# Antibody Fv against a NifQ family protein: design notes

## The starting design and its seat

The target was a NifQ family protein from Alphaproteobacteria, and the binder was an antibody Fv with a heavy chain (HC) and a light chain (LC). Every verdict on binding below rests on scores computed for interfaces in predicted structures; nothing was measured. Numbering runs sequentially along each chain shown. Residues marked HC or LC are the binder's, and unmarked ones are the target's.

Target: MQPPKPDPAPLGDLRADLGAILLHALAERAQGRGRLTDLLGLEGKSLARLGERWFPGLALPDLDAPLAAVPEDQAAITLMIRWRGGANSEESFWLAHILARRSMEARHLWEDLGLPDRPALGRLIAREFPRLAAANSRNMRWKRFFYRQICSETGATMCLSPNCEDCPEKTVCFAPEA

Starting design: VH: EVQLQQSGPVLVKPGASVKISCKASGYNFTFNMIHWVRQSNGKSLEWIGRIFPHDGKISYKHNFKDKASLTVDKSSSTAYMELHSLTSEDSAVYYCARDYLNYWGQGTTLTVSS VL: QAVVTQESALTTSPGETVTLTCRSSTGAIADPNLVNWVQEKPDHLFTGLIAGTKFRLPGVPARFSGSLIGDKAALTITGAQTEDEAIYFCALDTDDTTVFGGGTKLTVL

Folding the sequences together gives this model.
């Protein structure tokens, strides 16, 4: 078995994270898993601005496609990250939407973002949302932390347990209907 | 049921300090900001500041940063606002409000009179 | 030194759609700005309706919606009810501080 390739040459931490996220979403798009806007939870104009600022010259697909309506949980996580994250930049706005959208997937959040490992997700959040990182004082896995924060705001209908701290089946509670 | 229960009305003389309490119940106090807002003479609302209980970080409106001091006691789920060097212009109803401004306390009437 | 401006008063009738607006003196209200909407009913009963510009808070009737229209934030009541007669404040969050508008008195006749 060949050893894994070394990491690419260092870029800015944010550019590297956005690049990994974008490449992963483009790969899912190529597999027919959805439009780029829907996979990232970003309107076409936001995605266009992200591309222009961080990846100039890259032609991104789906920029004129409407964004599909989002689940209540996705909207609640987006609001929570934006309101509590301690950042108010366009980049934090884009990342809040991306983090919320990728939290709707079934695997580990770092995997569904296309990041190389769990510590990479931790560094992204600590850097871009320092107040949110401070609030996760028990160092929970990030997707679990997000769902616990929104449980009281979306009510027990999004969780089968009346106590959000005791909700054992998050994937089942928040799975989209077939 | 989410409740924010504030301390009772206060009558003080100019120059005094007062500490208003806001006891929270029915939700996770640590993960929700508490805002402080005042309403003078039934007029518009003035935002004073907010505190994040999980790390104690505070944001003040500029004109209140020397007037107000915000604290929390996580063990009792209680937020406090101390108001300093009171004048008659500080007479108002003072409210605490949760995080998204979704739930509000009943208000604390402060009267500063010589 | 943002000043947040709202209509001082609006009148509507039951069943009508009415839109309240929120404007900033420092420029257009747009992403990533956050706007909250708060309702004041008689005897100083304050309740949040909308957070983060568009998110309808739990327990708030579906007739309330938040949006951005042009350079302004907007609260729309689709099919106003007599119990919607109240004062409505917008709160604009920028630079880790919040500025309230002057409030709109909505009359439902």
């Amino acid at each position: 078995m060949q050893p894994p390739k070394p990491d690419p040459a260092p870029l800015g931490d944010l550019r590297a994270d956005l690049g990994a996220i974008l490449l992963h979403a483009l790969a899912e798009r190529a597999q027919g898993r959805g439009r780029l806007t829907d996979l990232l939870g970003l309107e076409g104009k936001s995605l266009a601005r992200l591309g222009e600022r961080w990846f100039p010259g890259l032609a991104l697909p789906d920029l004129d496609a409407p964004l599909a309506a989002v689940p209540e949980d996705q909207a609640a996580i987006t609001l929570m990250i934006r309101w509590r994250g301690g950042a108010n930049s366009e980049e934090s706005f884009w990342l809040a939407h991306i983090l919320a959208r990728r939290s709707m997937e079934a695997r580990h959040l770092w995997e569904d973002l296309g990041l190389p490992d769990r510590p990479a997700l931790g560094r992204l959040i600590a850097r871009e949302f320092p107040r949110l990182a401070a609030a996760n004082s028990r160092n929970m896995r990030w997707k679990r932390f997000f769902y616990r924060q929104i449980c009281s705001e979306t009510g027990a209908t999004m969780c089968l347990s009346p106590n959000c701290e005791d909700c054992p089946e998050k994937t089942v509670c928040f799975a989209p209907e077939a | 049921e989410v409740q924010l229960q504030q301390s009772g009305p206060v009558l003080v003389k100019p120059g005094a300090s007062v500490k208003i309490s806001c006891k929270a119940s029915g939700y996770n106090f640590t993960f929700n900001m508490i805002h402080w807002v005042r309403q003078s003479n039934g007029k518009s609302l003035e935002w004073i500041g907010r505190i994040f209980p999980h790390d104690g970080k505070i944001s003040y409106k500029h004109n209140f940063k020397d007037k107000a001091s915000l604290t929390v006691d996580k063990s009792s789920s209680t937020a406090y606002m101390e108001l300093h060097s009171l004048t008659s212009e500080d007479s108002a109803v003072y409210y605490c409000a949760r995080d998204y401004l979704n739930y509000w306390g009943q208000g604390t009437t402060l009267t500063v009179s010589s | 030194q943002a000043v947040v401006t709202q209509e001082s008063a609006l009148t509507t009738s039951p069943g009508e759609t009415v839109t309240l607006t929120c404007r900033s003196s420092t420029g257009a209200i747009a992403d990533p700005n956050l706007v909250n909407w708060v309702q004041e009913k008689p005897d100083h009963l304050f309740t949040g309706l909308i957070a983060g510009t568009k998110f309808r808070l739990p327990g708030v009737p579906a007739r309330f919606s938040g949006s951005l229209i042009g350079d302004k934030a907007a609260l729309t009541i689709t099919g106003a009810q007599t119990e919607d007669e109240a004062i409505y404040f917008c709160a604009l969050d920028t630079d880790d501080t919040t500025v309230f508008g002057g409030g709109t008195k909505l009359t439902v006749l």

The Fv sat mainly on helices, with Trp83 near the middle. HC Tyr100 lay against Leu79, Trp83 and Glu153, while LC Leu34, Asn36 and Asp93 also touched Trp83. HC Asp99 formed a salt bridge with Arg84, and HC Arg98 formed one with Glu153. At the light-chain edge, LC Asp31 and Pro32 met Phe93; LC Phe55 rested on Ala75, Ala76 and Leu79. On the heavy side, Arg131 faced HC Phe52 but also two like charges, HC Arg50 and Lys57.

Each design below altered the reference, meaning the best design so far.

## Light-chain loops and heavy CDR1

The first design put leucine in place of LC Thr94 and was level with the reference by the score, so the reference was kept. Neither side chain had a lasting contact with the target. HC His54 lost its contact with Ala134, but a change this far from the target's surface probably had little to act on.

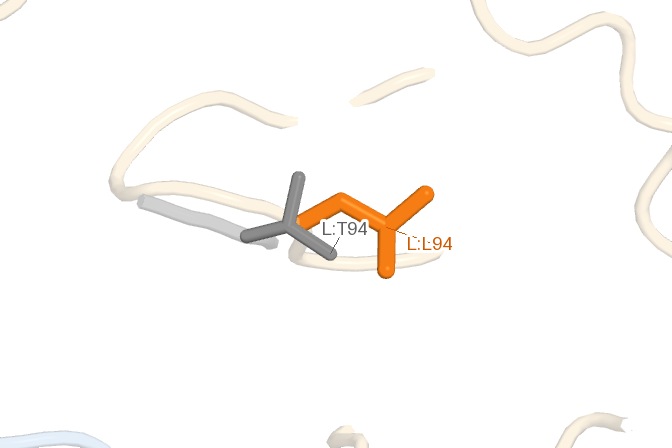
Close-up of leucine in place of LC Thr94, with the old side chain gray and the new one orange; no target residue is near enough to be drawn in blue. Dashes in these pictures mark polar contacts in a single prediction; the description keeps to bonds found in a majority of the models.

Next came isoleucine in place of HC Asn32 together with glutamate in place of LC Asp31. The pair was neither superior nor inferior by the score, and was not carried forward. HC Asn32 had hydrogen-bonded to Arg84; isoleucine kept only a packing contact there. LC Glu31 still touched Phe93, now with its negative charge near Glu43. HC Phe31 and Met33 also lost contacts, yet the predicted ranking held, perhaps because both new side chains stayed against their old neighbors.

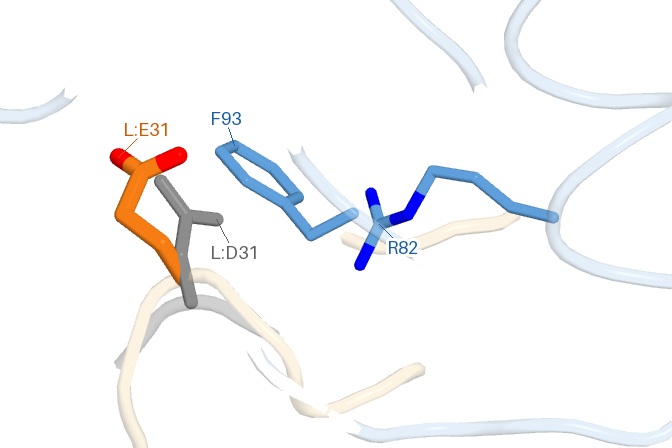
Close-up of glutamate in place of LC Asp31, with Arg82 and Phe93 of the target.

Tryptophan in place of LC Leu34 was far inferior by the score and was dropped. Leucine had lain against Arg82 and Trp83; tryptophan reached Leu79 as well. Around it, though, HC Asp99 lost its backbone hydrogen bond to Trp83, LC Asn33 lost one to Arg82, and HC Tyr100 came away from Glu153. The larger side chain probably disturbed its neighbors more than its own added contact repaid.

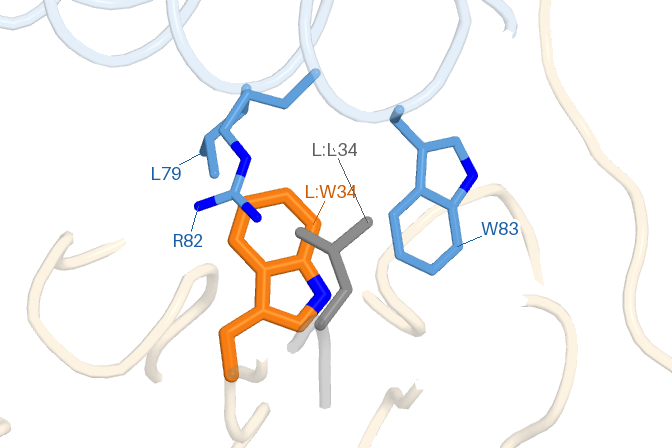
Close-up of tryptophan in place of LC Leu34, with Leu79, Arg82 and Trp83 of the target.

## Heavy CDR2 and the tip of heavy CDR3

With tryptophan in place of HC Asp55, the design fell far below the reference by the score, which therefore did not change. The aspartate had only brushed Arg131, and the tryptophan version gave no trustworthy placement from which to read new contacts. Swapping a small acid for a bulky neutral ring near an arginine may have been a poor trade, but the contacts cannot confirm it.

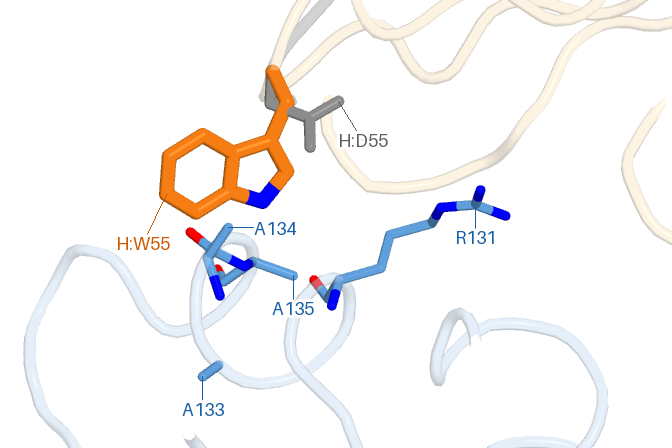
Close-up of tryptophan in place of HC Asp55, laid onto the earlier design's pose, with Arg131, Ala133, Ala134 and Ala135 of the target.

Another design carried two tryptophans, one in place of HC Tyr100 and one in place of LC Asn33. It too was far inferior by the score, leaving the reference in place. HC Tyr100 had covered Leu79, Trp83 and Glu153, and LC Asn33 had given a backbone hydrogen bond to Arg82. The model could not place the new pair reliably. Added bulk is a possible cause, but the two changes cannot be told apart.

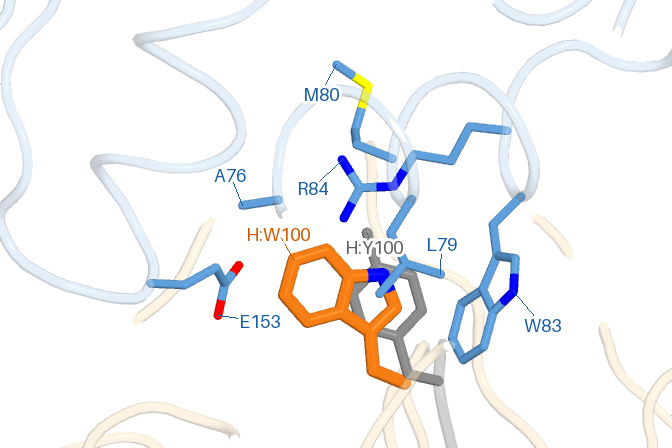
Close-up of tryptophan in place of HC Tyr100, with Ala76, Leu79, Met80, Trp83, Arg84 and Glu153 of the target.

## Around Arg84, Arg131 and Phe93

Isoleucine in place of HC Asn32 returned, this time with aspartate in place of HC Met33. By the score this design was superior, and both changes entered the reference. Isoleucine again swapped a hydrogen bond to Arg84 for packing. HC Met33 had touched Trp83, whereas HC Asp33 formed a salt bridge with Arg131, and HC Lys57 no longer sat close to that arginine. An acid plausibly suited a spot crowded with positive charge, though the gain belongs to the pair.

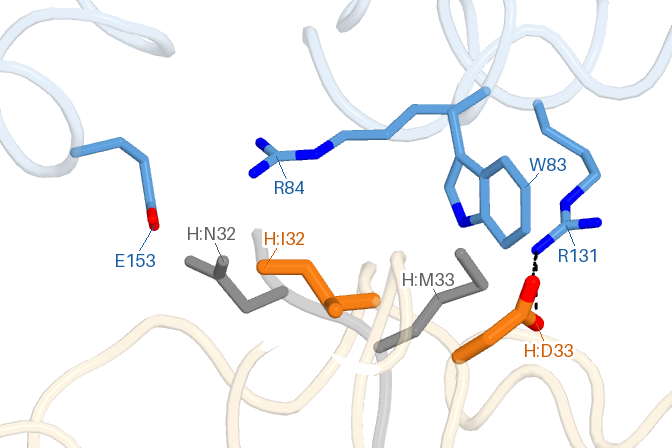
Close-up of isoleucine in place of HC Asn32 and aspartate in place of HC Met33, with Trp83, Arg84, Arg131 and Glu153 of the target.

Arginine in place of LC Asp31 proved far inferior by the score, and the aspartate stayed. The old residue had touched Phe93 with its charge near Glu43. Arginine kept Phe93 and added a hydrogen bond to Ser46 and a backbone one to Arg82. These contacts do not explain so large a drop; a second positive charge near Arg82 may have been unwelcome.

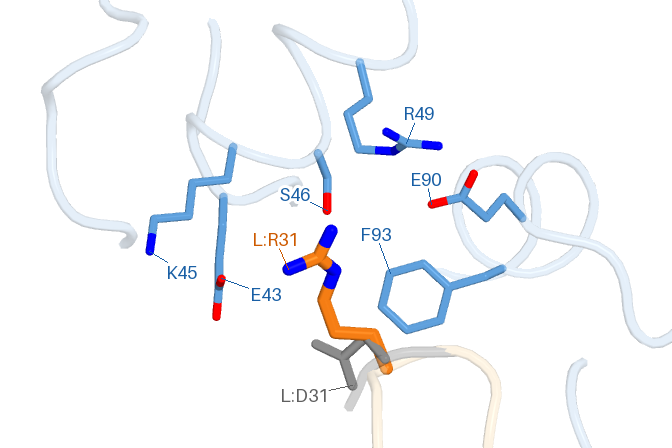
Close-up of arginine in place of LC Asp31, with Glu43, Lys45, Ser46, Arg49, Glu90 and Phe93 of the target.

Aspartate in place of HC Ile32 was then combined with phenylalanine in place of LC Ala51. The result was far inferior by the score, and neither change was kept. HC Ile32 had lain against Arg84 and LC Ala51 against Leu79, but the altered design had no dependable pose. An acid near Arg84 looks reasonable on charge alone, so the failure remains unexplained, and neither change can be singled out.

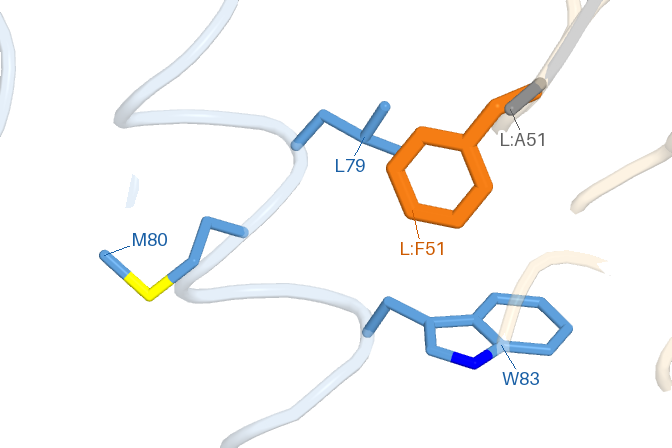
Close-up of phenylalanine in place of LC Ala51, laid onto the earlier design's pose, with Leu79, Met80 and Trp83 of the target.

Tyrosine in place of HC Phe52 left the design level by the score, and phenylalanine was retained. Both rings rested on Arg131. Elsewhere, HC Tyr103 gained a hydrogen bond to the backbone of Glu153. The similar size and aromatic character of the two side chains probably account for the small effect.

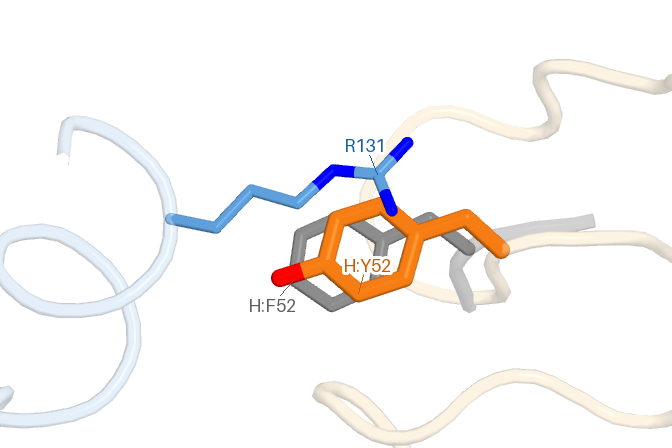
Close-up of tyrosine in place of HC Phe52, with Arg131 of the target.

## Around Trp83

Histidine in place of LC Asp93 was superior by the score, and this single change joined the reference. Both residues packed against Trp83, so the list of contacts was the same before and after. An aromatic ring is likely to be a better partner for tryptophan than a small charged side chain, which would fit the predicted gain.

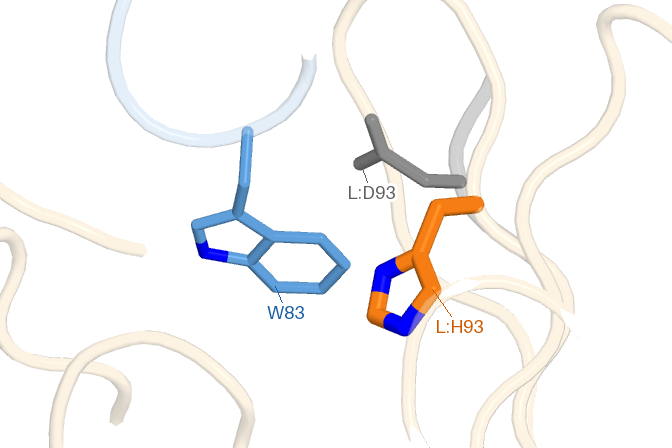
Close-up of histidine in place of LC Asp93, with Trp83 of the target.

Serine in place of HC Asp33 matched the reference by the score, and aspartate was kept. The salt bridge with Arg131 disappeared, and serine made only a marginal contact with Trp83. HC Phe31 and Ile32 lost packing too. In partial return, LC Asn33 gained a backbone hydrogen bond to Arg82, and HC Asp99 no longer sat near the like charge of Glu153. These shifts may have offset one another.

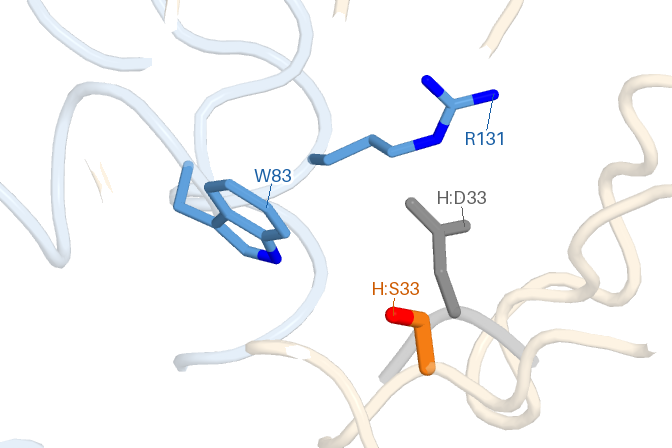
Close-up of serine in place of HC Asp33, with Trp83 and Arg131 of the target.

Glutamate in place of LC Asp31 was tried again, now with tryptophan in place of LC Asn36. This design was inferior by the score, and the reference did not change. LC Glu31 held Phe93 and gained a salt bridge with Arg82; LC Trp36 stayed on Trp83, as asparagine had. The contacts therefore do not show what went wrong. Tryptophan's extra bulk is a possible cause, but the changes were not separated.

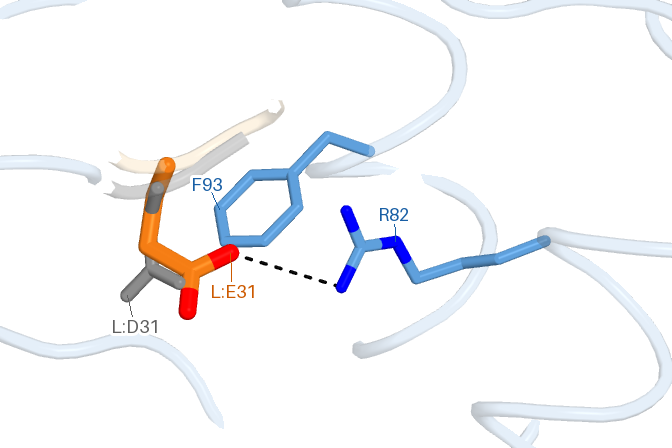
Close-up of glutamate in place of LC Asp31, with Arg82 and Phe93 of the target.

Phenylalanine in place of HC Arg50 was paired with isoleucine in place of HC Tyr100. By the score the pair was far inferior, so both original residues remained. HC Arg50 had faced the like charge of Arg131, and phenylalanine found no lasting contact. HC Ile100 kept Trp83 but lost Leu79, and the whole binder shifted. Losing tyrosine's larger aromatic surface may have contributed, though the pair hides each share.

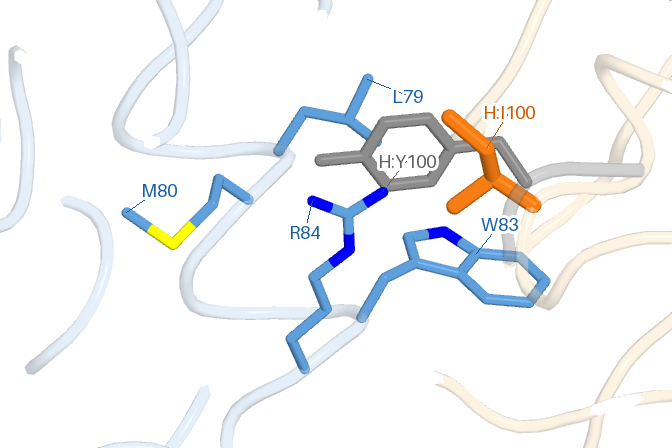
Close-up of isoleucine in place of HC Tyr100, with Leu79, Met80, Trp83 and Arg84 of the target.

Glutamine in place of HC Tyr100 and isoleucine in place of LC Ala51 made another far inferior design by the score, and neither was adopted. Glutamine held Trp83 and reached Met158 but gave up Leu79; LC Ile51 kept Leu79 and added Leu160. New contacts evidently did not make up for what was lost. A polar, non-aromatic side chain may suit Trp83 less well, but the blame cannot be divided.

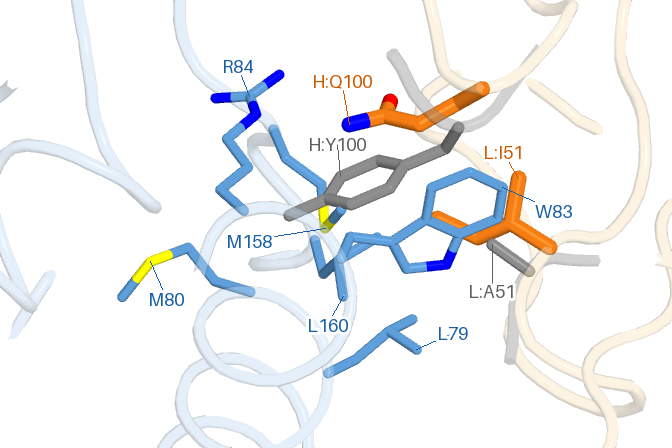
Close-up of glutamine in place of HC Tyr100 and isoleucine in place of LC Ala51, with Leu79, Met80, Trp83, Arg84, Met158 and Leu160 of the target.

## The light-chain edge

Tyrosine in place of HC Phe52 reappeared, joined by methionine in place of LC Pro32. The design was superior by the score, and both changes were carried forward. HC Tyr52 rested on Arg131 as phenylalanine had. LC Met32 preserved the backbone hydrogen bond to Arg82 and the contact with Phe93, and added Glu90. The longer side chain's wider reach may have helped. Tyrosine alone had been level on an earlier reference, which points toward methionine without proving it.

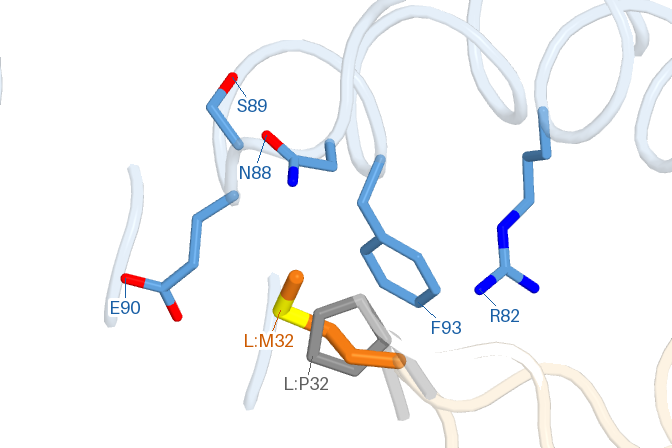
Close-up of methionine in place of LC Pro32, with Arg82, Asn88, Ser89, Glu90 and Phe93 of the target.

Glutamate in place of LC Asn33 produced no real difference by the score, and asparagine stayed. Each residue only grazed Arg82, so the added negative charge probably had little hold there. LC Asp95 gained a contact with Asn88.

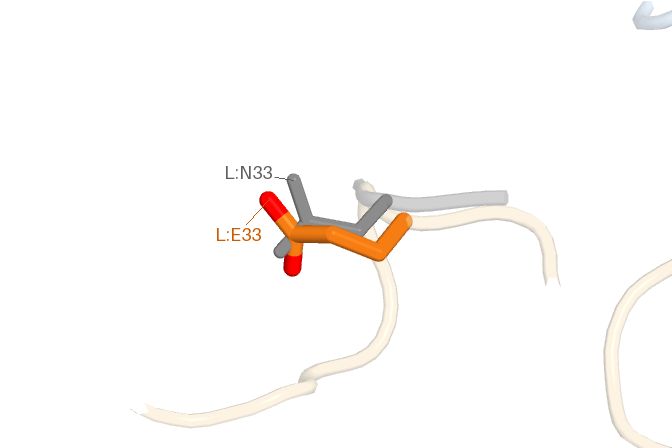
Close-up of glutamate in place of LC Asn33, with no target residue near enough to be drawn.

Leucine in place of LC Asp31 was also level by the score, and aspartate was retained. The backbone hydrogen bond to Arg82 and the packing against Phe93 both survived, while the like charge near Glu43 was gone. LC Ala51 regained Leu79. Keeping the main local contacts probably kept the prediction steady.

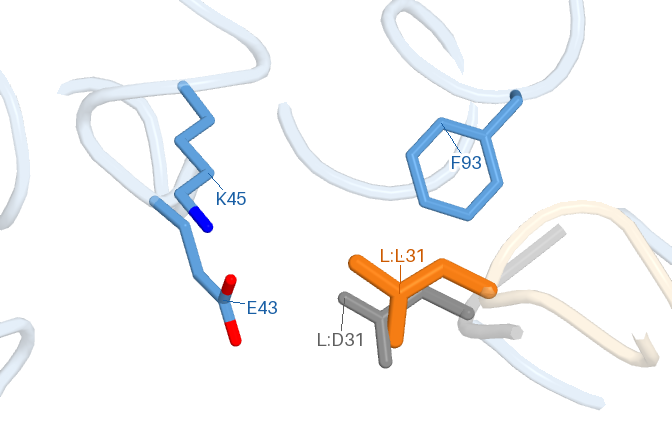
Close-up of leucine in place of LC Asp31, with Glu43, Lys45 and Phe93 of the target.

The best design overall was therefore the one that brought in HC Tyr52 and LC Met32, on top of HC Ile32, HC Asp33 and LC His93. It was far superior to the starting design by the score, with a confidently predicted interface.

Final design: VH: EVQLQQSGPVLVKPGASVKISCKASGYNFTFIDIHWVRQSNGKSLEWIGRIYPHDGKISYKHNFKDKASLTVDKSSSTAYMELHSLTSEDSAVYYCARDYLNYWGQGTTLTVSS VL: QAVVTQESALTTSPGETVTLTCRSSTGAIADMNLVNWVQEKPDHLFTGLIAGTKFRLPGVPARFSGSLIGDKAALTITGAQTEDEAIYFCALHTDDTTVFGGGTKLTVL

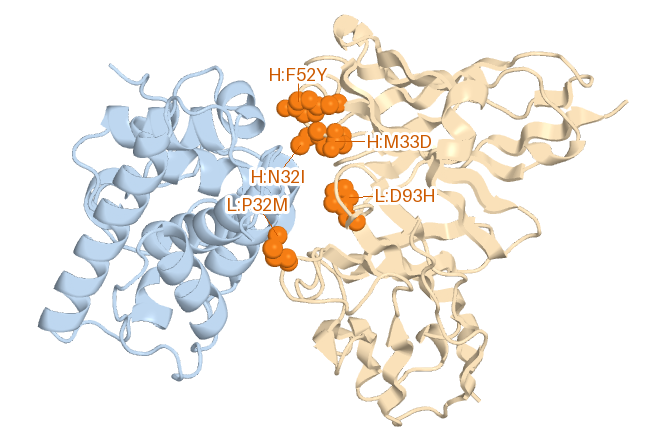
The whole final complex, with the target pale blue, the binder pale orange and the side chains that differ from the start shown as orange spheres.

## What this target wants from a binder

The predictions favored a binder centered on Trp83. LC93 did better with aromatic histidine than with aspartate, the clearest lesson from a single change. HC Tyr100 seems worth keeping for its contacts with Trp83 and Leu79: tryptophan, isoleucine and glutamine all accompanied large losses, although each came with a second change. LC Leu34 should stay smaller than tryptophan, and tryptophan at LC36 is also doubtful.

Near Arg84 and Arg131, the favored combination was isoleucine at HC32 with aspartate at HC33. The acid offers a salt bridge to Arg131, but serine ranked level, so it is not essential. An aromatic residue at HC52 suits Arg131, with phenylalanine and tyrosine about equal. Tryptophan at HC55 is best avoided.

At the light-chain edge, methionine at LC32 is a promising way to cover Phe93 and Glu90, though its gain came alongside HC Tyr52. LC31 accepted aspartate or leucine, but arginine was strongly disfavored. LC33 tolerated glutamate without benefit. Larger side chains at LC51 appeared only in poor pairs, so alanine is the safer choice there. Across the site, the predictions rewarded side chains that fit their neighbors, and extra contacts or bulk alone did not ensure a better design.